User: The target is a FeoA family protein from Parvularcula: MTPLHQLRRGETGRIATINEDDDALIADLADAGFHVGEVIELLERGAIGGTPLAVRVGRAIVAVRRREATAIMVERT

The starting minibinder is: MYRLIVFGDDGSSGSMVVDSLKDLDDKKRPIDMKNKKTGETYTVTVEISISPKDPEKGPKFKNTDDYLVVIREE

This is the structural model for those sequences.
């Protein structure tokens, strides 16, 4: 189990936990497709500082900030 | 067709629809945000760089540090 930001470009992981306490952010992430058990792919890293990450989840591409990139824990698939 | 959706930490959100991802490429896009609790409105500019010429690279997002940004195929 590893934080999302530790994936390399092109790697996939299954969401194991989302360690976030803000109910509004949790709801927004769920609306974007971030659920435990969902498979995501790291598409690209930000040019400066490595964030935001571009990730694919379902039919969406999401700009994931440092906050989400450390909170979302995945198991590499 | 794609929907660009922006979520603010204050409960505001906004979206726009584009026909293809090319319409977002290397463009600054003003998005009208609305806070559903207070009714306040404001405009956010996001910048997306999409590289259809290099299929091994994904899109890059700029000026999105304060927002959760979603591009959803619809």

Model: All structures here are computed, and each change in binding is a model's estimate for that variant's interface, not a measurement.

User: The first step mutates binder Thr64 to Leu, Asp65 to Trp and Leu68 to Asp. The first two are loop residues grazing target Pro52 and Arg65, while Leu68, on a strand, rests against target Asp28, Leu29 and Val62. What happens?

Model: Predicted binding is greatly reduced, and the model finds no reliable placement for the binder. Putting a carboxylate against a hydrophobic patch, beside the target's own Asp28, is a plausible cause, though the loop mutations may contribute. The starting design remains the reference.

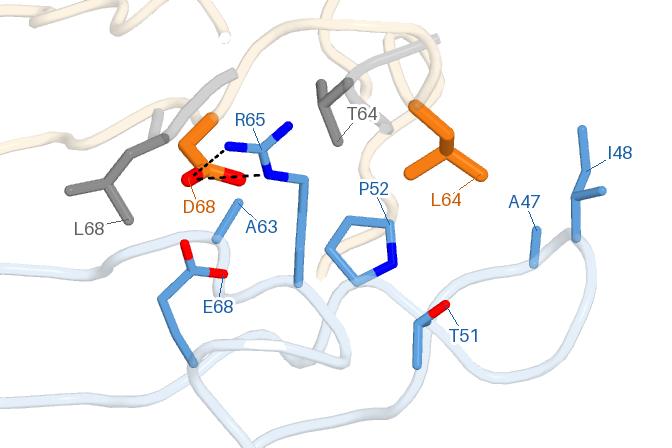
Binder Leu68 to Asp and Thr64 to Leu near target Pro52, Ala63 and Arg65, with old side chains gray, new ones orange and target residues blue. Dashes in these pictures mark polar contacts in a single prediction; a bond that most other predictions lack is treated as absent in the text.

User: What about Glu56 to Tyr, Lys60 to Leu and Leu68 to Tyr? The backbone of loop residue Glu56 hydrogen-bonds to target Arg9. Lys60, on a strand, lies against target Glu44 and bonds to the backbone of Arg45, while Leu68 covers the Leu29 and Val62 patch.

Model: The calculation strongly disfavors this, again leaving the binding mode uncertain. Tyrosine may be too bulky at 68, and leucine at 60 cannot make lysine's hydrogen bond, but the effects are not separable.

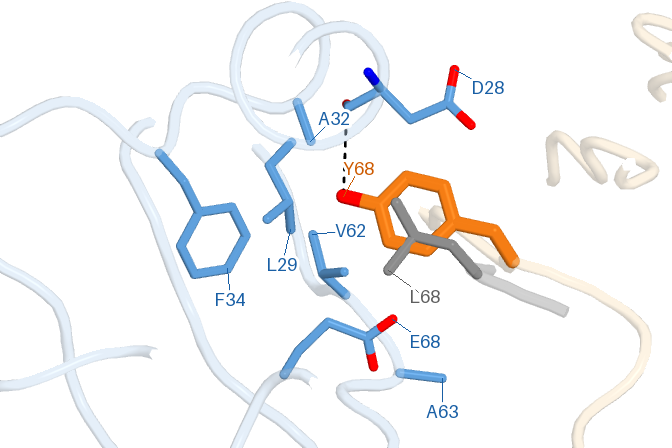
Binder Leu68 to Tyr, with target Asp28, Leu29, Ala32 and Val62.

User: Next come Gly58 to Ser and Phe61 to Trp. Gly58, in a loop, skims target Leu43 and Glu44. Phe61, on a strand, sits on target Ala54, Ile61, Val62 and Ala63.

Model: This variant is predicted to bind more weakly. Ser58 reaches target Glu44, but binder Lys60 stops leaning on that residue and Trp61 has no lasting contact. The larger ring may fit this strand surface poorly.

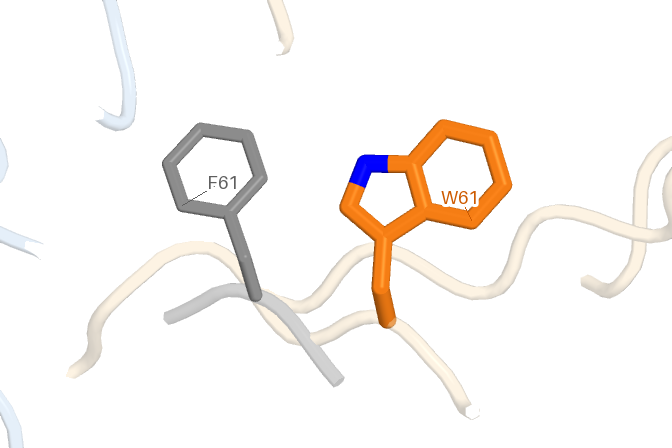
Binder Phe61 to Trp, with the old binder laid onto the new pose and no target residue close enough to draw.

User: And Asp9 to Pro with Phe61 to His? Asp9, in a loop, forms a salt bridge with target Arg65, and Phe61 covers the surface around target Ala54.

Model: These are predicted to be highly deleterious. The salt bridge disappears, His61 keeps only target Ile61, and binder Leu68 shifts from target Asp28 and Leu29 toward Val64. New hydrogen bonds from binder Asp65 apparently cannot make up for the lost charge pair and hydrophobic cover.

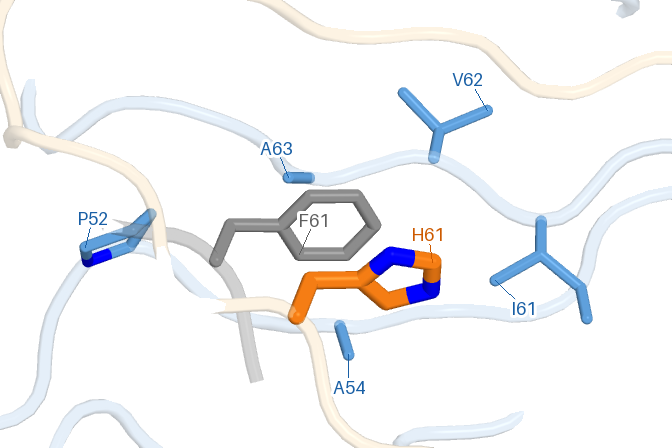
Binder Phe61 to His, with target Ala54, Ile61, Val62 and Ala63.

User: Suppose Phe61 to Trp comes with Lys57 to Arg and Asp66 to Asn. Besides Phe61's hydrophobic contacts, loop residue Lys57 brushes target Arg9 and Glu44, and the Asp66 backbone bonds to target Arg65.

Model: Predicted binding is reduced. Yet Trp61 keeps phenylalanine's partners this time, Asn66 retains the backbone bond and Arg57 stays peripheral. The contacts do not explain the drop, although both Trp61 variants fare worse.

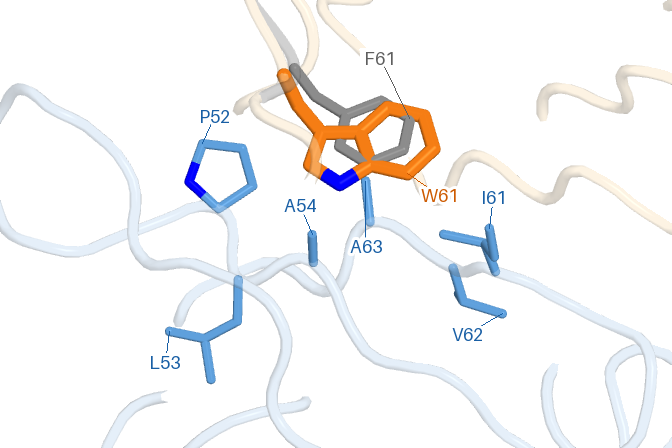
Binder Phe61 to Trp, with target Pro52, Ala54, Ile61 and Ala63.

User: How about Phe61 to Tyr and Tyr67 to Ser? Phe61 lies across target Ala54 and Ile61, while Tyr67, in a loop, only grazes target Arg65.

Model: The pair is strongly disfavored by the calculation, with no dependable docked structure. The added hydroxyl at 61 may lack room or a partner, but losing the ring at 67 could also matter.

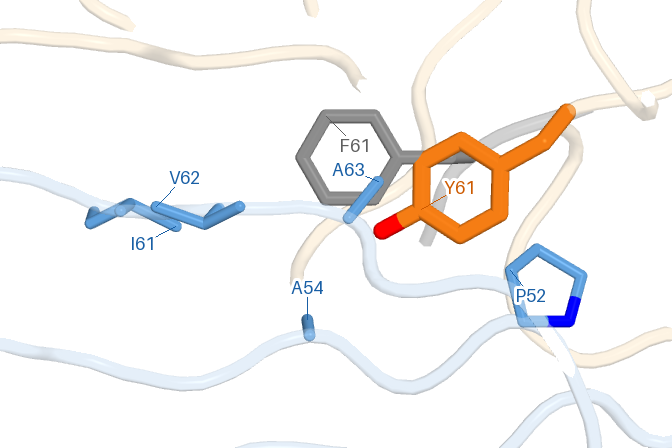
Binder Phe61 to Tyr, with target Pro52, Ala54, Ile61 and Val62.

User: Now take Phe7 to Lys, Gly8 to Ser and Ser49 to Ala, all on strands. Phe7 leans on Asp28 in a target helix, Gly8 just reaches it, and Ser49 makes no regular contact.

Model: Predicted binding is essentially unchanged, so the reference stays. Lys7 still lies against target Asp28 and adds salt bridges to it and Asp31, while Ser8 and Ala49 do not engage. The charge pairs may only offset the lost ring and the cost of shedding water.

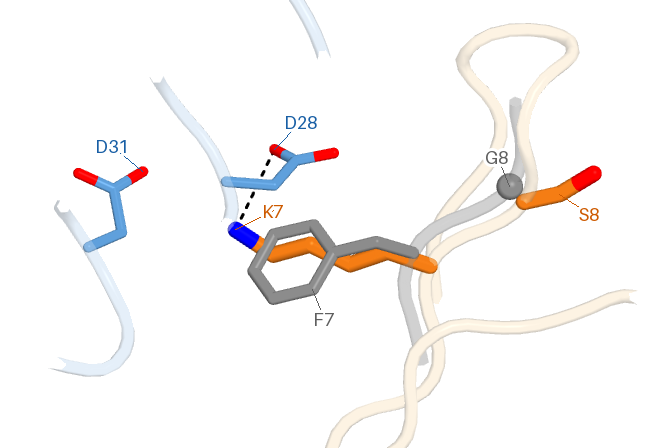
Binder Phe7 to Lys and Gly8 to Ser, with target Asp28 and Asp31.

User: What of Asp32 to Thr with Lys57 to Arg? Asp32 is on a strand without stable target contact, and Lys57 lightly meets target Arg9 and Glu44.

Model: This design is predicted to bind more tightly and becomes the reference. Arg57 forms a salt bridge with target Glu44, despite approaching the like-charged Arg9, and Thr32 stays out of contact. Arginine's reach and broad charged tip probably help, though the bridge was absent in the earlier Arg57 variant and Thr32 could act indirectly.

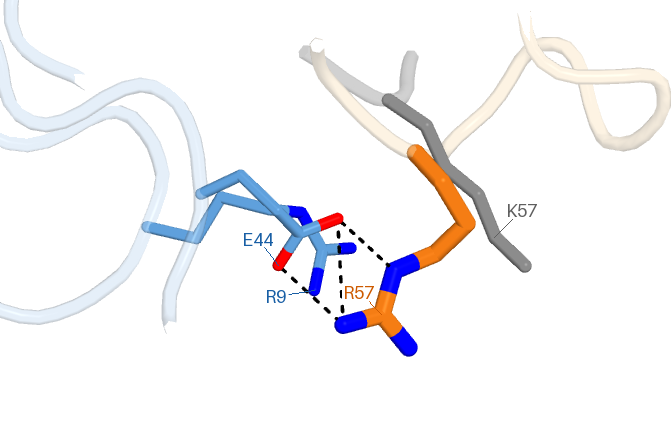
Binder Lys57 to Arg, with target Arg9 and Glu44.

User: From there, consider Phe7 to Ala and Glu73 to Ile. Phe7 now rests on target Asp28 and Asp31, and strand residue Glu73 pairs backbone to backbone with target Arg59.

Model: The calculation disfavors them. Ile73 preserves the pairing, but Ala7 hardly reaches target Asp28, and binder residues 56 and 58 lose their backbone bonds to target Arg9 and Glu44. Alanine may be too short to cover the helix.

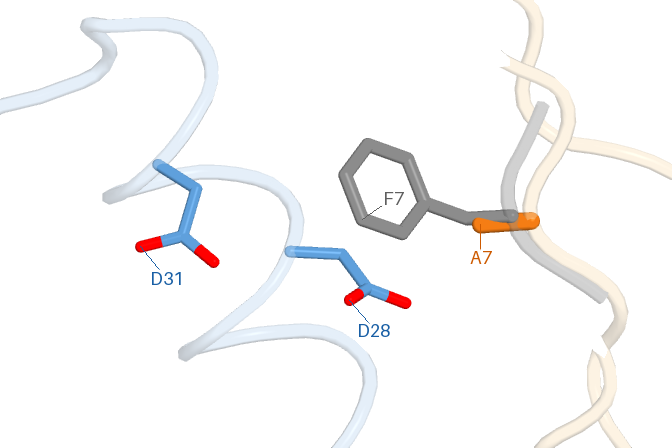
Binder Phe7 to Ala, with target Asp28 and Asp31.

User: And Phe7 to Gly, Arg57 to Trp and Phe61 to Leu? The old residues meet the target's helix aspartates, Glu44 and the Ala54 surface, respectively.

Model: Much weaker binding is predicted, and the binder cannot be placed with confidence. Giving up both aromatic rings and the salt bridge at once is probably too much, though their shares are unknown.

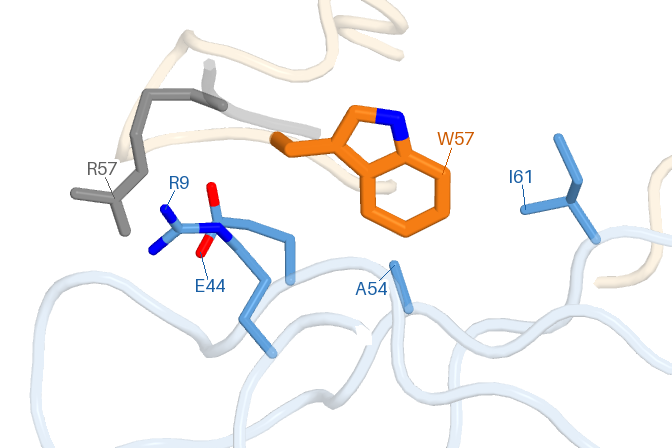
Binder Arg57 to Trp, with the variant laid onto the earlier pose near target Arg9 and Glu44.

User: What if Phe61 to Leu accompanies Glu56 to Lys? Phe61 spans target Ala54 and Ile61 through Ala63, and Glu56 has its backbone bond to target Arg9.

Model: That is predicted to be deleterious. Leu61 holds only target Ala63, Lys56 loses contact, and binder Gly58 lets go of target Glu44. Leucine is hydrophobic but seems unable to cover what the flat ring does.

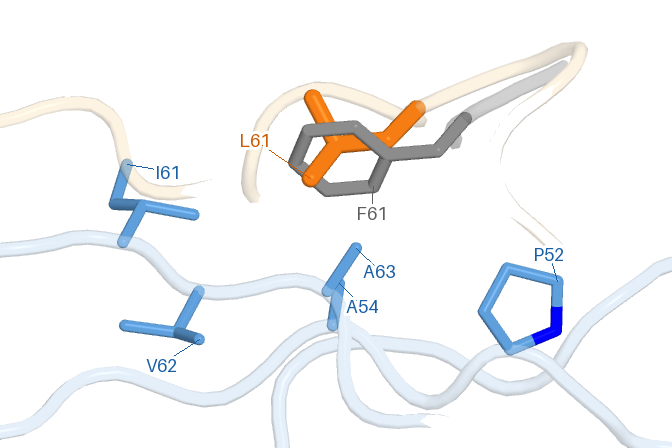
Binder Phe61 to Leu, with target Ala54, Ile61, Val62 and Ala63.

User: The next step is Glu56 to Asp, Leu68 to Met and Glu73 to Gln. The glutamates bond through their backbones to target Arg9 and Arg59, and Leu68 sits against target Asp28, Leu29 and Val62.

Model: It is predicted to be neutral, and the reference stands. All those contacts survive. Backbone bonds can tolerate different side chains, and flexible, nonpolar methionine appears to fill leucine's place.

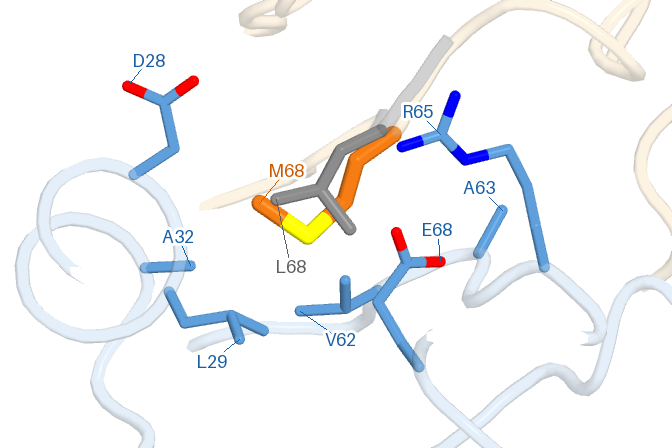
Binder Leu68 to Met, with target Asp28, Leu29 and Val62.

User: How do Phe7 to Leu and Tyr67 to Val fare? Phe7 contacts target Asp28 and Asp31, while Tyr67 skims target Ala63 and Arg65.

Model: Predicted binding stays about level, so neither is kept. Leu7 retains target Asp28 and Val67 grazes Arg65. The backbone bonds from binder residues 56 and 58 go, perhaps balanced by binder Pro59 and Thr64 settling on target Ile61 and Pro52.

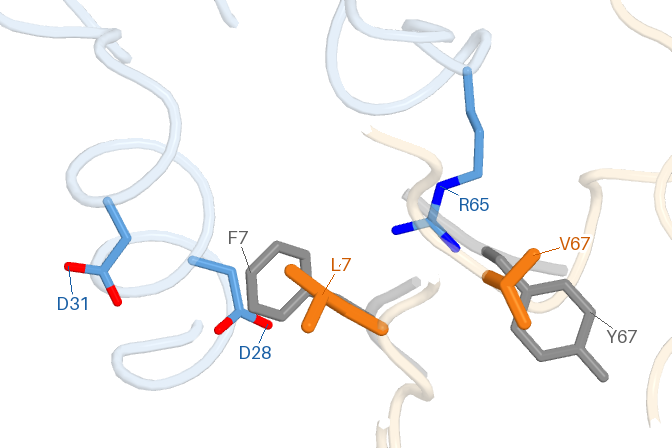
Binder Phe7 to Leu and Tyr67 to Val, with target Asp28, Asp31 and Arg65.

User: What about Arg57 to Gln and Tyr67 to Gln? Arg57 bridges to target Glu44, and Tyr67 sits loosely by target Ala63 and Arg65.

Model: The variant is predicted to bind more weakly. Both glutamines make only glancing contact. Losing the charge pair with target Glu44 is the likelier cause, since valine at 67 appeared tolerable.

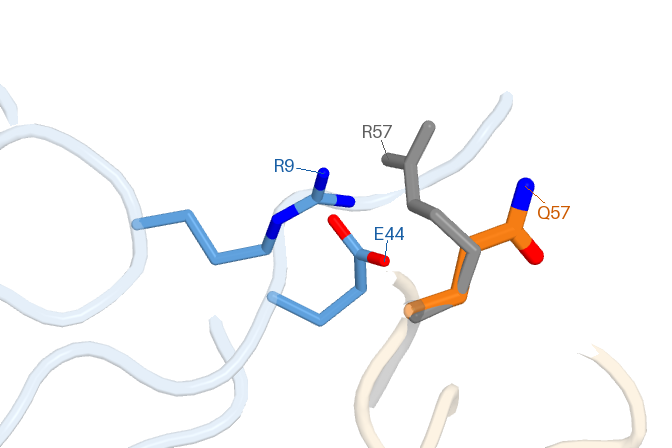
Binder Arg57 to Gln, with target Arg9 and Glu44.

User: And Phe7 to Met with Tyr67 to Glu? Phe7 covers the target's Asp28 and Asp31, and Tyr67 brushes its Ala63 and Arg65.

Model: Predicted binding falls. Met7 keeps only target Asp28, and Glu67 forms no salt bridge with Arg65. Binder Lys60 gains one with target Glu44, while residues 56 and 58 lose their backbone bonds. The neutral Leu7 variant lost those too, so the contacts leave the difference unexplained.

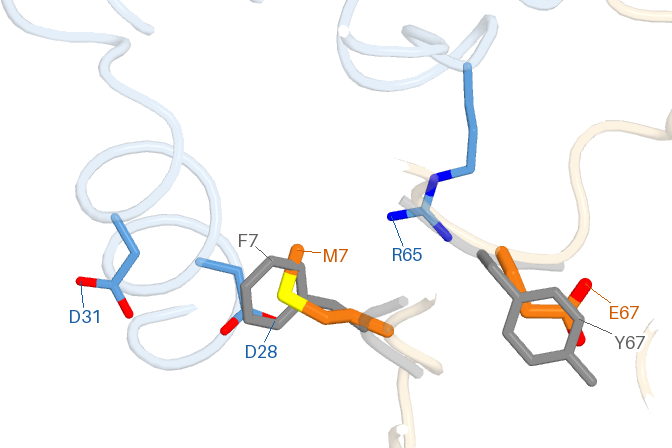
Binder Phe7 to Met and Tyr67 to Glu, with target Asp28, Asp31 and Arg65.

User: Consider Gly58 to Asn, Phe61 to His and Tyr67 to Phe. Gly58's backbone bonds to target Glu44, Phe61 occupies the Ala54 surface, and Tyr67 is marginal near target Arg65.

Model: The calculation disfavors this heavily. His61 leaves that surface and only grazes target Pro52. Asn58 lies against target Leu43 and Glu44, binder Arg57 loses its salt bridge, and Phe67 remains marginal. Polar histidine again seems ill suited, and a side chain at 58 may distort the loop.

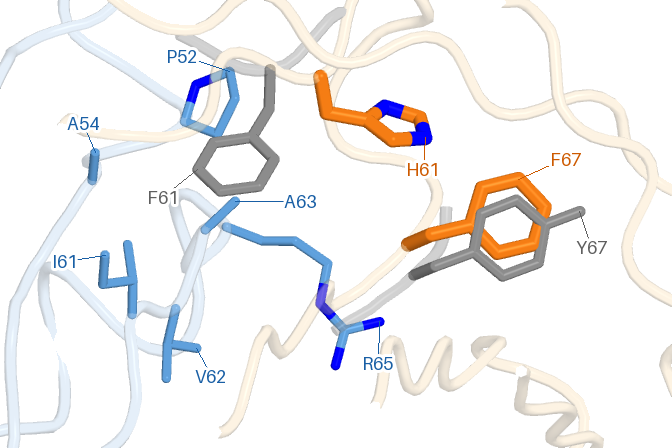
Binder Phe61 to His and Tyr67 to Phe, with target Pro52, Ala54, Ile61 and Arg65.

User: What happens with Glu56 to Lys and Asp66 to Lys? These loop residues bond through their backbones to target Arg9 and Arg65.

Model: Predicted binding is improved, making this the new reference. Both backbone bonds persist, and binder Leu68 also reaches target Val64. Neither lysine gains a salt bridge, so the contacts offer little explanation. The result does suggest that Leu61 was the main liability in the earlier Lys56 variant.

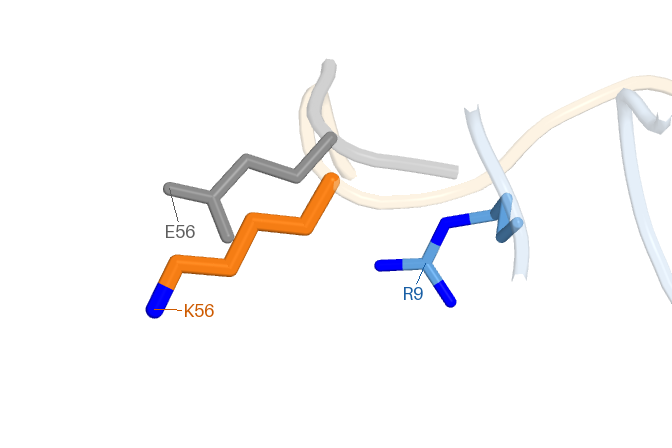
Binder Glu56 to Lys, with target Arg9.

User: Then take Phe7 to Lys, Arg29 to Ile and Lys60 to Tyr. Phe7 rests on target Asp28 and Lys60 on target Glu44, while Arg29, on a strand, has no persistent contact.

Model: The combination is favored by the calculation and becomes the reference. Lys7 bridges to target Asp28 and Asp31. Tyr60 hydrogen-bonds to target Glu44 and lies against it and Ala47, binder Arg57 settles against target Arg9, and Ile29 stays uninvolved. Since the earlier Lys7 variant was neutral, tyrosine's ring and hydroxyl are plausible contributors, though nothing isolates them.

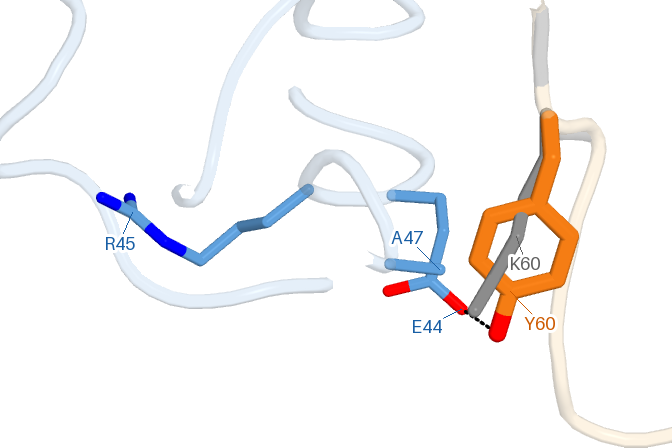
Binder Lys60 to Tyr, with target Glu44, Arg45 and Ala47.

User: What about Arg57 to Lys and Tyr60 to Lys? Both currently engage target Glu44, with Arg57 also against target Arg9 and Tyr60 against Ala47.

Model: Weaker binding is predicted, so the reference is retained. Lys57 makes no salt bridge, and Lys60 touches target Glu44 without the hydrogen bond or the Ala47 contact. This supports the value of Arg57 and Tyr60 together, and suggests that positive charge alone is not enough here.

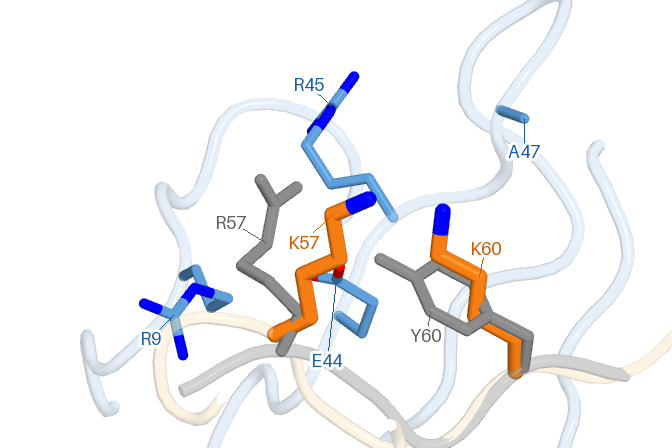
Binder Tyr60 to Lys and Arg57 to Lys, with target Arg9, Glu44, Arg45 and Ala47.

User: Which design is best overall?

Model: It carries Phe7 to Lys, Arg29 to Ile, Asp32 to Thr, Glu56 to Lys, Lys57 to Arg, Lys60 to Tyr and Asp66 to Lys. It is predicted to bind much more tightly than the start, with a confidently modelled interface.

Its sequence is: MYRLIVKGDDGSSGSMVVDSLKDLDDKKIPITMKNKKTGETYTVTVEISISPKDPKRGPYFKNTDKYLVVIREE

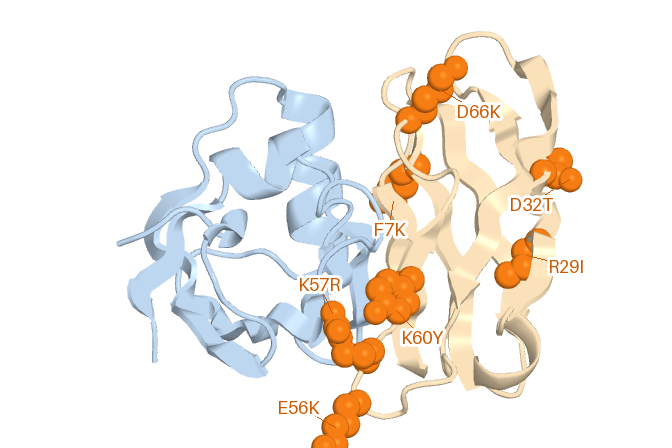
The final complex, with the target pale blue, the binder pale orange and side chains that differ from the start as orange spheres.

User: What does this target want from a binder?

Model: The predictions favor a binder strand whose residues 69, 71 and 73 pair through their backbones with target Ala63, Ile61 and Arg59. Hydrophobic side chains flank that pairing: Phe61 over target Ala54, Ile61 and Ala63, Leu or Met at 68 against target Leu29 and Val62, and Val70 on target Val62.

Around this core, they favor Arg57 and Tyr60 engaging target Glu44, glycine at 58, and Asp9 opposite target Arg65. Position 7 appears to need a sizeable side chain against target Asp28, with lysine also reaching Asp31. Positions 56 and 66 bond through the backbone and accept lysine.

The calculation disfavors every variant that replaces Phe61, puts Asp or Tyr at 68, or shrinks position 7 to Ala or Gly. Those are the mutations to avoid, bearing in mind that each came alongside others.